# Mutating a nanobody against FliS

The target is the flagellar secretion chaperone FliS from Ligilactobacillus.

Target sequence: MVYGYGPKAGKADYLKTQVLSASPAKLTSMLFDGAIKSIKLAQIAIEQHEIEKAHNNIMNAENIIYELANSVDTKVEGELPGQLLSLYDFMNSQLQEANIKKDKQKLDRVLDMLTTLSNSWKKIAE

Starting nanobody, numbered sequentially along the chain: AVQLQASGGGFVQPGGSLRLSCAASGFTFSKYAMGWFRQAPGKEREFVSYIFPLLGVGYYEDSVKGRFTISRDNSKNTVYLQMNSLRAEDTATYYCAADLSDKPSDSEEEFDYWGQGTQVTVSS

Computed backbone of the complex, before any changes:
């Protein structure tokens, strides 16, 4: 049995606390981890036919990805900021469609992309 | 004119590996995403993999995840598909495609240019 905090009940407060105590790189890593966790919880909820729980966890992942997009430094030269924003926009589009259809495969796709970004980000932050 | 030339297909036994290449010309390769699709006889063309131009981030259709790896070399205007642990169901013509929009997709309608296919046959 997965026993844990509901996304709305504790997530926002936890993230606020981490922002006060963490570097920008460490905060970004925590956001990736939070989005990944929410997607995994949504997949479990879909398997167990818990539609409202799946919805809430997908919405939480979307909110976290929105925060990640807002943190992109658009003043950085080159194509990377625009490509990163396009990637985040695609992730949220996939999550929105996955939520409507309860589609675990689209959730897996976003999970893979977030994991790749999280790994790359942790490597840069070291 | 935009050209995409896929190569590297061939005959291989189950469990084997192949590396597909797709050489691109006629556009600024480093700005645009690339994808691989495949079509088995009598079936619809299906999405295989997609790679963003600079981030190196890719995503995969579920049946190939963990076995296939998409990569690109912007200095050679080439995208690759490393196919490991090949299975009979991977038998298909593989097509590379370019997405000149800023919107990633797994739908073939969203890809602007297509290469000729390269045949991959997996049989014992």
């Amino acid at each position: 049995m997965v026993y844990g905090y509901g996304p709305k009940a504790g997530k926002a407060d936890y993230l606020k606390t981490q922002v006060l105590s963490a570097s920008p790189a460490k905060l970004t890593s925590m956001l990736f981890d939070g989005a990944i966790k929410s997607i995994k919880l949504a997949q479990i909820a879909i398997e167990q036919h818990e539609i409202e729980k799946a919805h809430n966890n997908i919405m939480n992942a979307e909110n976290i990805i929105y925060e990640l997009a807002n943190s992109v430094d658009t003043k950085v030269e080159g194509e990377l900021p625009g490509q990163l924003l396009s990637l985040y926009d695609f992730m949220n589009s996939q999550l929105q469609e996955a939520n409507i259809k309860k589609d675990k495969q689209k959730l897996d796709r976003v999970l893979d992309m977030l994991t790749t970004l999280s790994n790359s980000w942790k490597k840069i932050a070291e | 004119a935009v050209q995409l030339q896929a190569s590297g297909g061939g005959f291989v036994q189950p469990g084997g590996s192949l590396r597909l290449s797709c050489a691109a010309s006629g556009f600024t390769f480093s700005k645009y995403a690339m994808g691989w699709f495949r079509q088995a006889p009598g079936k619809e063309r299906e999405f295989v993999s997609y790679i963003f131009p600079l981030l190196g981030v890719g995503y995969y259709e579920d049946s190939v995840k963990g076995r296939f790896t998409i990569s690109r070399d912007n200095s050679k205007n080439t995208v690759y598909l490393q196919m490991n642990s090949l299975r009979a169901e991977d038998t298909a013509t593989y097509y590379c495609a370019a997405d000149l929009s800023d919107k990633p997709s797994d739908s073939e309608e969203e890809f602007d240019y297509w290469g000729q296919g390269t045949q991959v046959t997996v049989s014992s």

Every structure and binding outcome here comes from computation rather than experiment.

## Trial 1: K31→R, D102→Y, S107→D

The starting design, our first baseline, has no reliable placement on FliS, so its contacts are unknown. Should we expect K31→R in CDR1, with D102→Y and S107→D in CDR3, to boost binding?

No, expect a decline. The variant cannot be placed with confidence either, leaving no contacts to explain the result. The baseline stays.

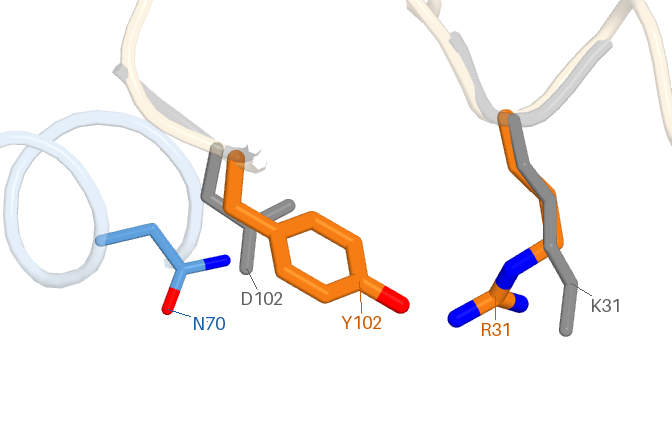
D102→Y and K31→R are shown with FliS N70, the old binder laid onto the new pose, with old side chains gray, new ones orange and target residues blue. Each close-up shows one of several predicted models, with close polar atoms joined by dashes; the discussion ignores those that don't recur across predictions.

## Trial 2: S30→H, L54→F, L55→I, Y59→P

This trial combines S30→H in CDR1 with L54→F, L55→I and Y59→P in CDR2, again at residues without known partners. Is it predicted to strengthen or weaken binding?

It is predicted to weaken it, and the mutations are dropped. The pose remains uncertain. Proline may disturb the backbone at position 59, but its effect cannot be separated from the others.

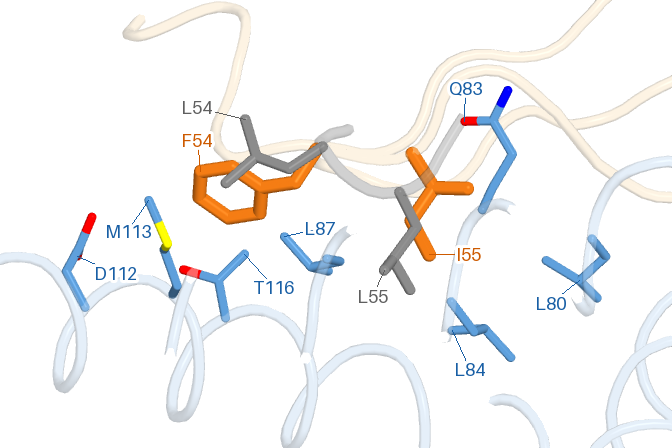
L55→I and L54→F appear with FliS L80, Q83, L84, L87 and M113, the old binder laid onto the new pose.

## Trial 3: L55→F, Y59→F

In the still unplaced CDR2, L55→F adds an aromatic ring and Y59→F removes a hydroxyl. Is predicted binding preserved, improved or reduced?

It is improved, and this becomes the baseline. The nanobody now adopts a definite pose. Its F55 rests against FliS K16, L20, L117, S120 and I124, while its F59 meets FliS F90, R109 and M113. Both patches are largely nonpolar, counting the hydrocarbon stems of lysine and arginine, which probably explains why phenyl rings suit them. Neither mutation can take sole credit.

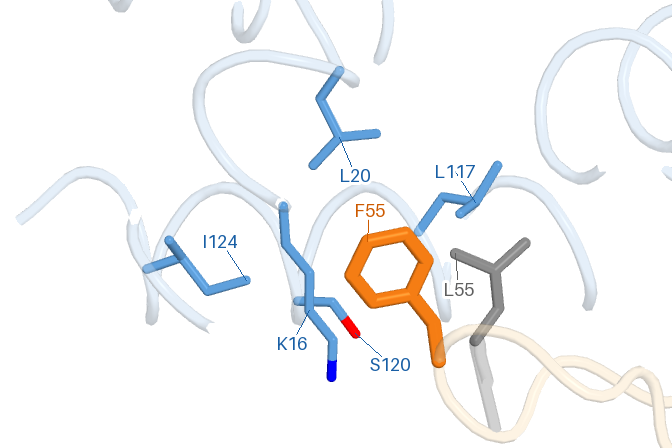
L55→F is shown with FliS K16, L20, L117, S120 and I124, the old binder laid onto the new pose.

## Trial 4: L100→K, D106→E

In CDR3, L100 has no consistent partner, and D106 forms a salt bridge with FliS R109. True or false: the L100→K, D106→E variant would outperform the baseline.

True, it is predicted to bind better, and both mutations are kept. Binder E106 retains the bridge, while K100 still lacks a steady contact. Binder F52 trades FliS Q83 for M113, and the backbone of binder K31 loses a hydrogen bond to FliS Q83. The longer glutamate may reach the arginine more comfortably, though the lysine could also contribute.

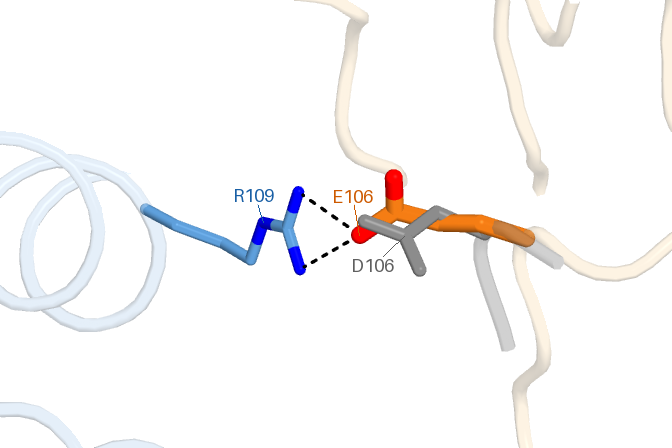
D106→E is shown with FliS R109.

## Trial 5: S30→I, P53→N, F59→R

Binder S30 grazes FliS Q83, binder P53 leans on the same glutamine, and binder F59 covers FliS F90, R109 and M113. Would the S30→I, P53→N, F59→R variant bind better or worse than the baseline?

Far worse, by prediction, and it is discarded. No dependable pose survives. Arginine would put a positive charge beside FliS R109 while giving up aromatic packing, a plausible cause, although losing the proline may also loosen CDR2.

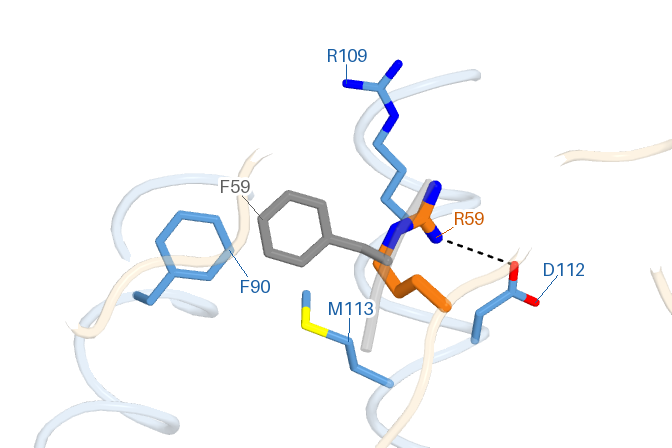
F59→R is shown with FliS F90, R109, D112 and M113.

## Trial 6: K103→R, P104→T

In CDR3, K103 brushes FliS S86, and P104 sits against FliS F90. Should we expect K103→R and P104→T to boost binding?

No, expect a steep decline, so the baseline stands. The pose becomes uncertain, and the old contacts do not explain so large a loss. Proline restricts the backbone, so this particular version of the loop may depend on it for shape.

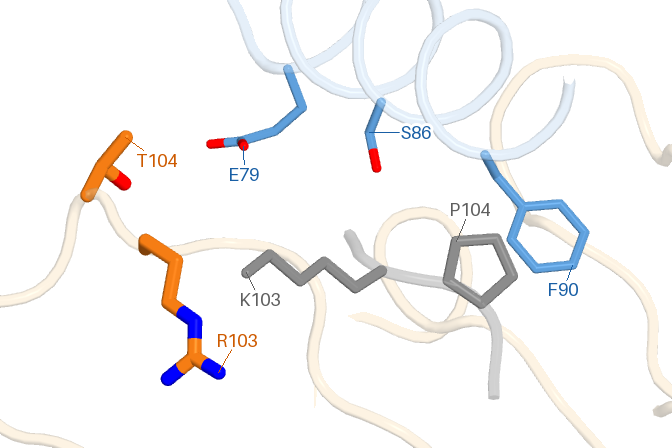
P104→T and K103→R appear with FliS E79, S86 and F90, the variant laid onto the earlier pose.

## Trial 7: K31→S, S101→G, K103→R

Binder K31 lies against FliS E79. In CDR3, S101 has no regular partner and K103 only skims FliS S86. Are K31→S, S101→G and K103→R predicted to strengthen or weaken binding?

They are predicted to strengthen it, and all three enter the baseline. Binder S31 now hydrogen-bonds to FliS E79, while the two CDR3 positions gain no contacts. A short hydroxyl may suit this glutamate better than a lysine that formed no salt bridge, and glycine may let CDR3 settle differently. Arginine at 103 is evidently tolerable here.

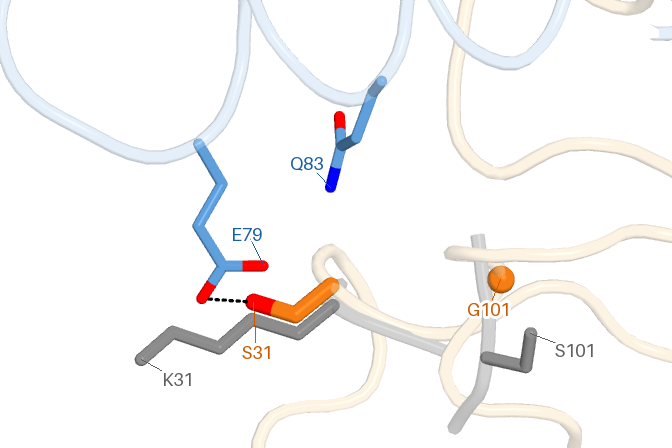
K31→S and S101→G are shown with FliS E79 and Q83.

## Trial 8: S30→N, S31→K, F55→Q, P104→N

In CDR1, S30 grazes FliS Q83 and S31 hydrogen-bonds to FliS E79. Binder F55 contacts FliS L117 and S120, with a backbone hydrogen bond to the latter, and binder P104 meets FliS F90. Is predicted binding preserved, improved or reduced following S30→N, S31→K, F55→Q and P104→N?

It is greatly reduced, and nothing is kept. The nanobody can no longer be placed reliably. Replacing two nonpolar contacts with amides probably costs packing, and the serine hydroxyl disappears too.

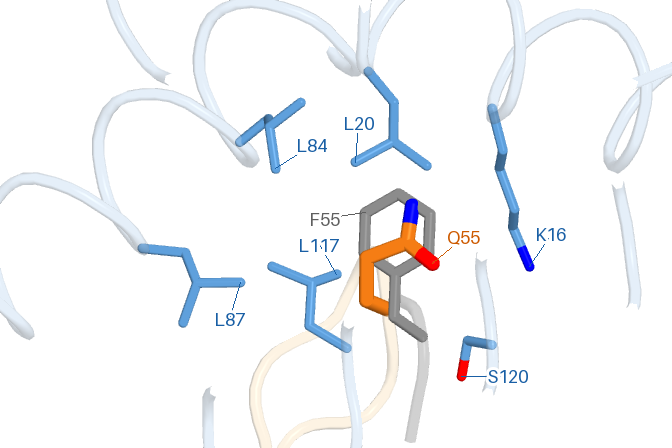
F55→Q appears with FliS K16, L20, L117 and S120, the variant laid onto the earlier pose.

## Trial 9: V57→I, D102→L

V57 in CDR2 nestles among FliS L87, M113, T116 and L117, while D102 in CDR3 just reaches FliS S86. True or false: the V57→I, D102→L variant would outperform the baseline.

False, it is predicted to underperform and is set aside. Isoleucine keeps the same partners, and leucine only brushes FliS G82 and S86. Binder Y60 gains a backbone hydrogen bond to FliS R109, but binder F55 loses its own to FliS S120. Valine may already fill its space, or the leucine may be left exposed.

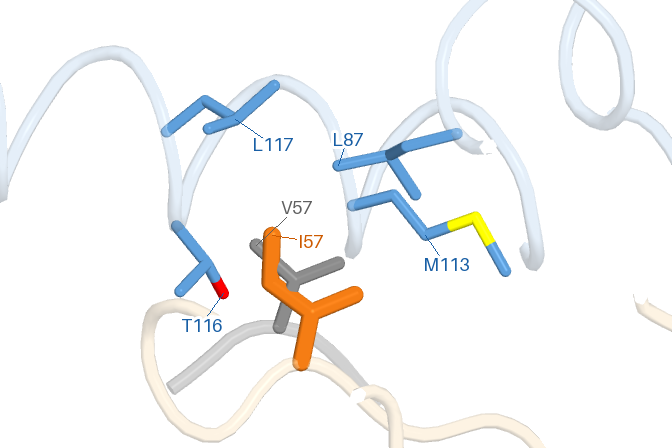
V57→I is shown with FliS L87, M113, T116 and L117.

## Trial 10: D99→L, R103→N, P104→T, E110→D

Within CDR3, D99 and E110 lack steady partners, R103 skims FliS S86, and P104 rests on FliS F90. Would the D99→L, R103→N, P104→T, E110→D variant bind better or worse?

Better, according to the prediction, and it becomes the baseline. Binder T104 hydrogen-bonds to FliS S86 through both backbone and side chain, and lies against FliS L87 and F90. The other mutated residues gain nothing directly. Elsewhere, CDR2 contacts rearrange, bringing binder F55 onto FliS L80, and the backbone of binder Y60 bonds to FliS R109.

Threonine's hydroxyl and methyl seem well matched to this mixed surface. Since P104→T also features in the decline of trial 6, its value probably depends on the surrounding loop.

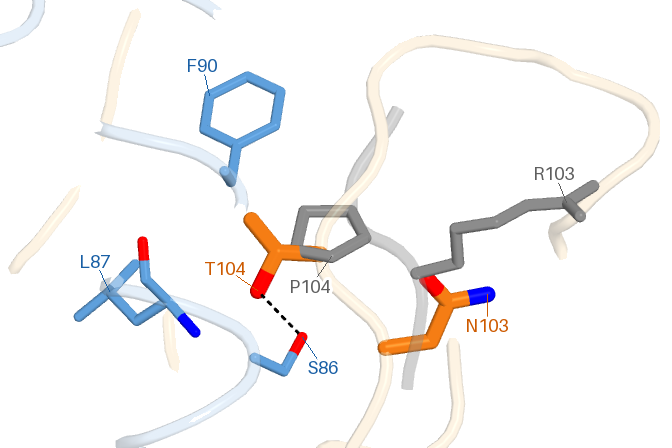
P104→T and R103→N are shown with FliS S86, L87 and F90.

## Trial 11: F55→V, E106→S

Binder F55 now touches FliS L80, L117 and S120, and binder E106 pairs with FliS R109. Should we expect F55→V and E106→S to boost binding?

No, expect a large decline, leaving the baseline unchanged. No trustworthy pose emerges. Valine is probably too short to replace the ring, and serine cannot form a salt bridge. Either loss could dominate.

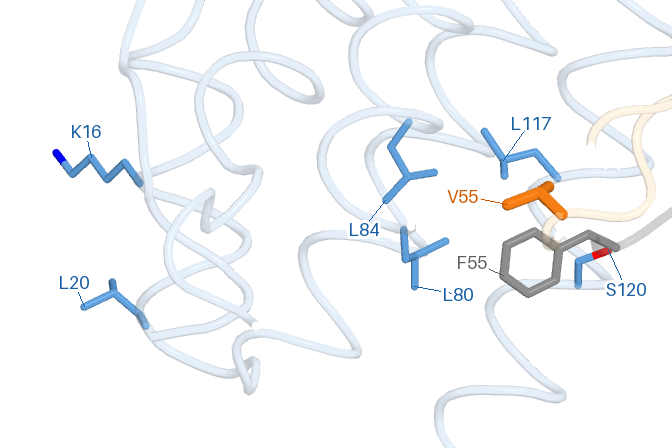
F55→V is shown with FliS K16, L20, L80, L84, L117 and S120.

## Trial 12: F52→T, V57→M

In CDR2, F52 lies over FliS Q83, L84 and L87, and V57 sits among FliS L87, M113, T116 and L117. Are F52→T and V57→M predicted to strengthen or weaken binding?

They are predicted to weaken it sharply, and both are dropped. The placement becomes unreliable. Methionine may crowd the valine's site, in keeping with the isoleucine variant, but the change at 52 could matter as well.

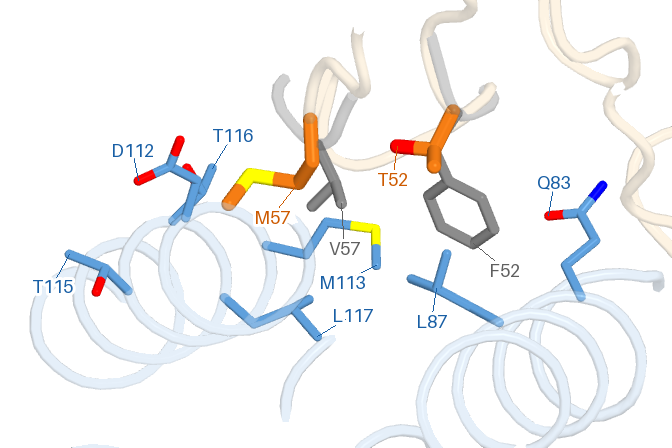
V57→M and F52→T appear with FliS Q83, L87, M113, T116 and L117, the variant laid onto the earlier pose.

## Trial 13: F52→R, P53→G

Binder F52 and P53 both press against FliS Q83, and the ring also meets FliS L84 and L87. Is predicted binding preserved, improved or reduced following F52→R and P53→G?

It is heavily reduced, so the baseline holds. With no convincing pose, we can only infer that a charge sits poorly beside the leucines, or that glycine makes CDR2 too flexible.

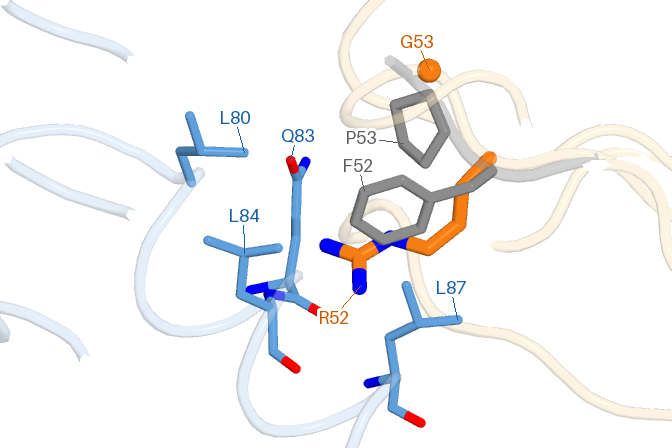
F52→R and P53→G appear with FliS L80, Q83, L84 and L87, the variant laid onto the earlier pose.

## Trial 14: F55→L, G101→S

Binder F55 contacts FliS L80, L117 and S120, while binder G101 grazes FliS Q83. True or false: restoring the starting residues through F55→L and G101→S would outperform the baseline.

False, predicted binding is far worse, and neither is kept. The pose shifts. Binder L55 touches FliS L80 and makes a backbone hydrogen bond to FliS Q83, and binder S101 bonds to FliS E79. However, binder V57 loses FliS L87, M113 and L117. The new hydrogen bonds, even with added contacts from binder L54 and F59, apparently cannot repay that lost nonpolar packing.

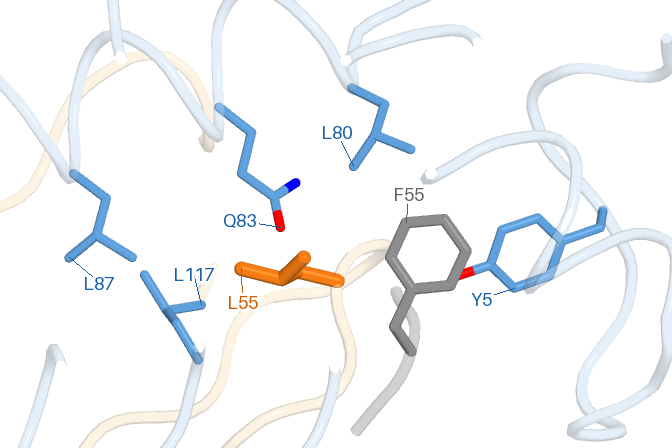
F55→L is shown with FliS Y5, L80, Q83, L87 and L117, the old binder laid onto the new pose.

## Trial 15: S31→Q, G58→F, F59→Q, T104→W

Binder S31 bonds to FliS E79. In CDR2, G58 brushes FliS M113, and F59 covers FliS F90, R109 and M113. Binder T104 engages FliS S86, L87 and F90. Would the S31→Q, G58→F, F59→Q, T104→W variant bind better or worse?

Much worse, as modelled, and it is discarded. Binder Q31 touches FliS E79 without the hydrogen bond, and binder F58 makes only glancing contacts. Binder Q59 hydrogen-bonds to FliS R109 but abandons FliS F90 and M113. Binder W104 reaches FliS M113 but lacks the side-chain bond to FliS S86. The added bulk probably fails to replace these well-matched interactions.

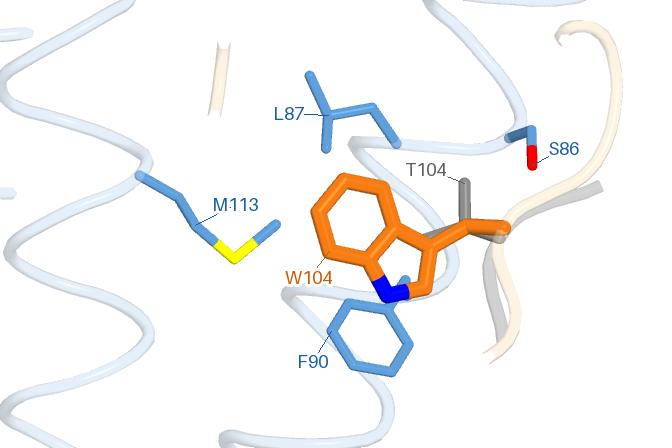
T104→W is shown with FliS S86, L87, F90 and M113.

## Trial 16: F52→A, N103→R

Binder F52 rests on FliS Q83, L84 and L87, and binder N103 skims FliS S86. Should we expect F52→A and N103→R to boost binding?

Yes, a boost is predicted, and both join the baseline. Alanine only grazes FliS L87, but binder L54 takes over all three of the ring's former partners. Binder R103 stays peripheral. Some contacts lapse, including binder F55 with FliS L80 and binder T104 with FliS L87. Removing the ring may make room for a better-fitting leucine, though the arginine's contribution is not isolated.

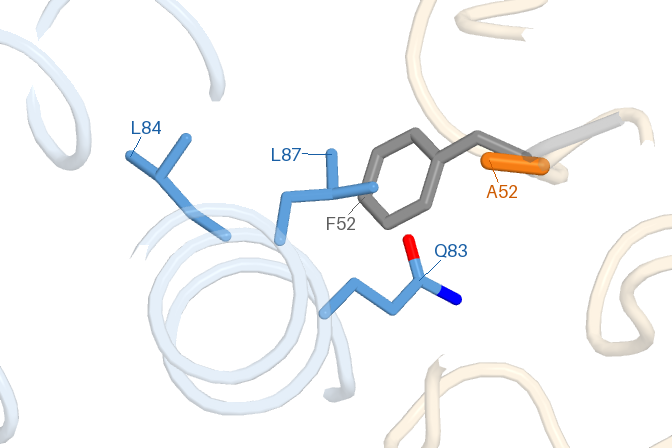
F52→A is shown with FliS Q83, L84 and L87.

## Trial 17: D102→G, R103→G

In CDR3, D102 lies against FliS G82, and R103 lightly touches FliS S86. Are D102→G and R103→G predicted to strengthen or weaken binding?

They are predicted to weaken it greatly, and the baseline stays. The pose turns uncertain, which such modest contacts hardly explain. Three consecutive glycines at 101 to 103 may leave the loop too mobile to position binder T104 and E106.

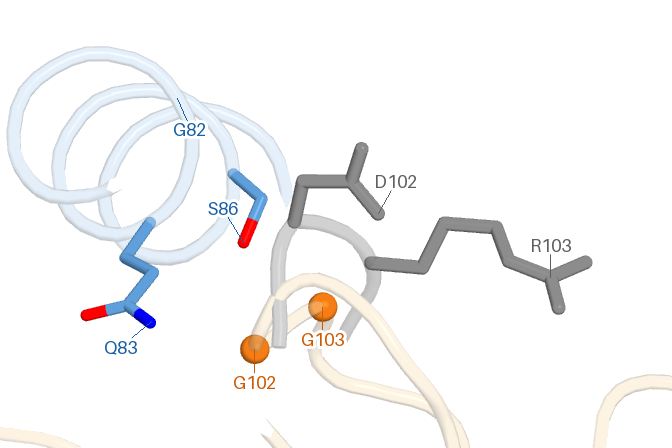
D102→G and R103→G appear with FliS G82, Q83 and S86, the variant laid onto the earlier pose.

## The resulting design

The best design is that of trial 16, with a confidently modelled interface and far better predicted binding than the start. It carries K31→S, F52→A, L55→F, Y59→F, D99→L, L100→K, S101→G, K103→R, P104→T, D106→E and E110→D.

Final sequence: AVQLQASGGGFVQPGGSLRLSCAASGFTFSSYAMGWFRQAPGKEREFVSYIAPLFGVGFYEDSVKGRFTISRDNSKNTVYLQMNSLRAEDTATYYCAALKGDRTSESEEDFDYWGQGTQVTVSS

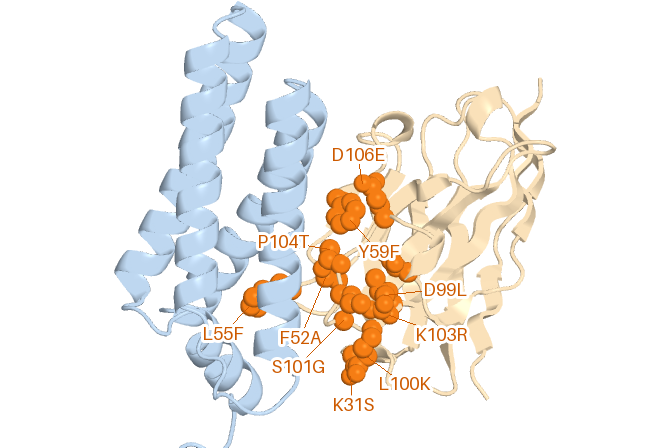
The final complex shows FliS in pale blue and the nanobody in pale orange, with side chains that differ from the start as orange spheres.

## What FliS wants from a binder

The predictions favor a nonpolar CDR2 laid across the target's helices. Phenylalanine at 55 meets FliS K16, L20, L117, S120 and I124, and phenylalanine at 59 meets FliS F90, R109 and M113. Between them, a compact valine at 57 fits among FliS L87, M113, T116 and L117. Proline at 53 rests on FliS Q83, and alanine at 52 appears to let leucine at 54 reach FliS L84 and L87.

Around this core, they favor matched polar groups: serine at 31 for FliS E79, threonine at 104 for FliS S86 and F90 in a suitable loop, and glutamate at 106 for FliS R109. In the framework, K65 forms salt bridges with FliS D108 and D112, and the Y60 backbone bonds to FliS R109, though neither position is tested.

Because mutations always come in groups, the warnings are inferences. The predictions disfavor smaller or polar residues at 55, polar or charged ones at 59, larger ones at 57, replacing the proline at 53 or the acids at 102 and 106, and a run of glycines in CDR3.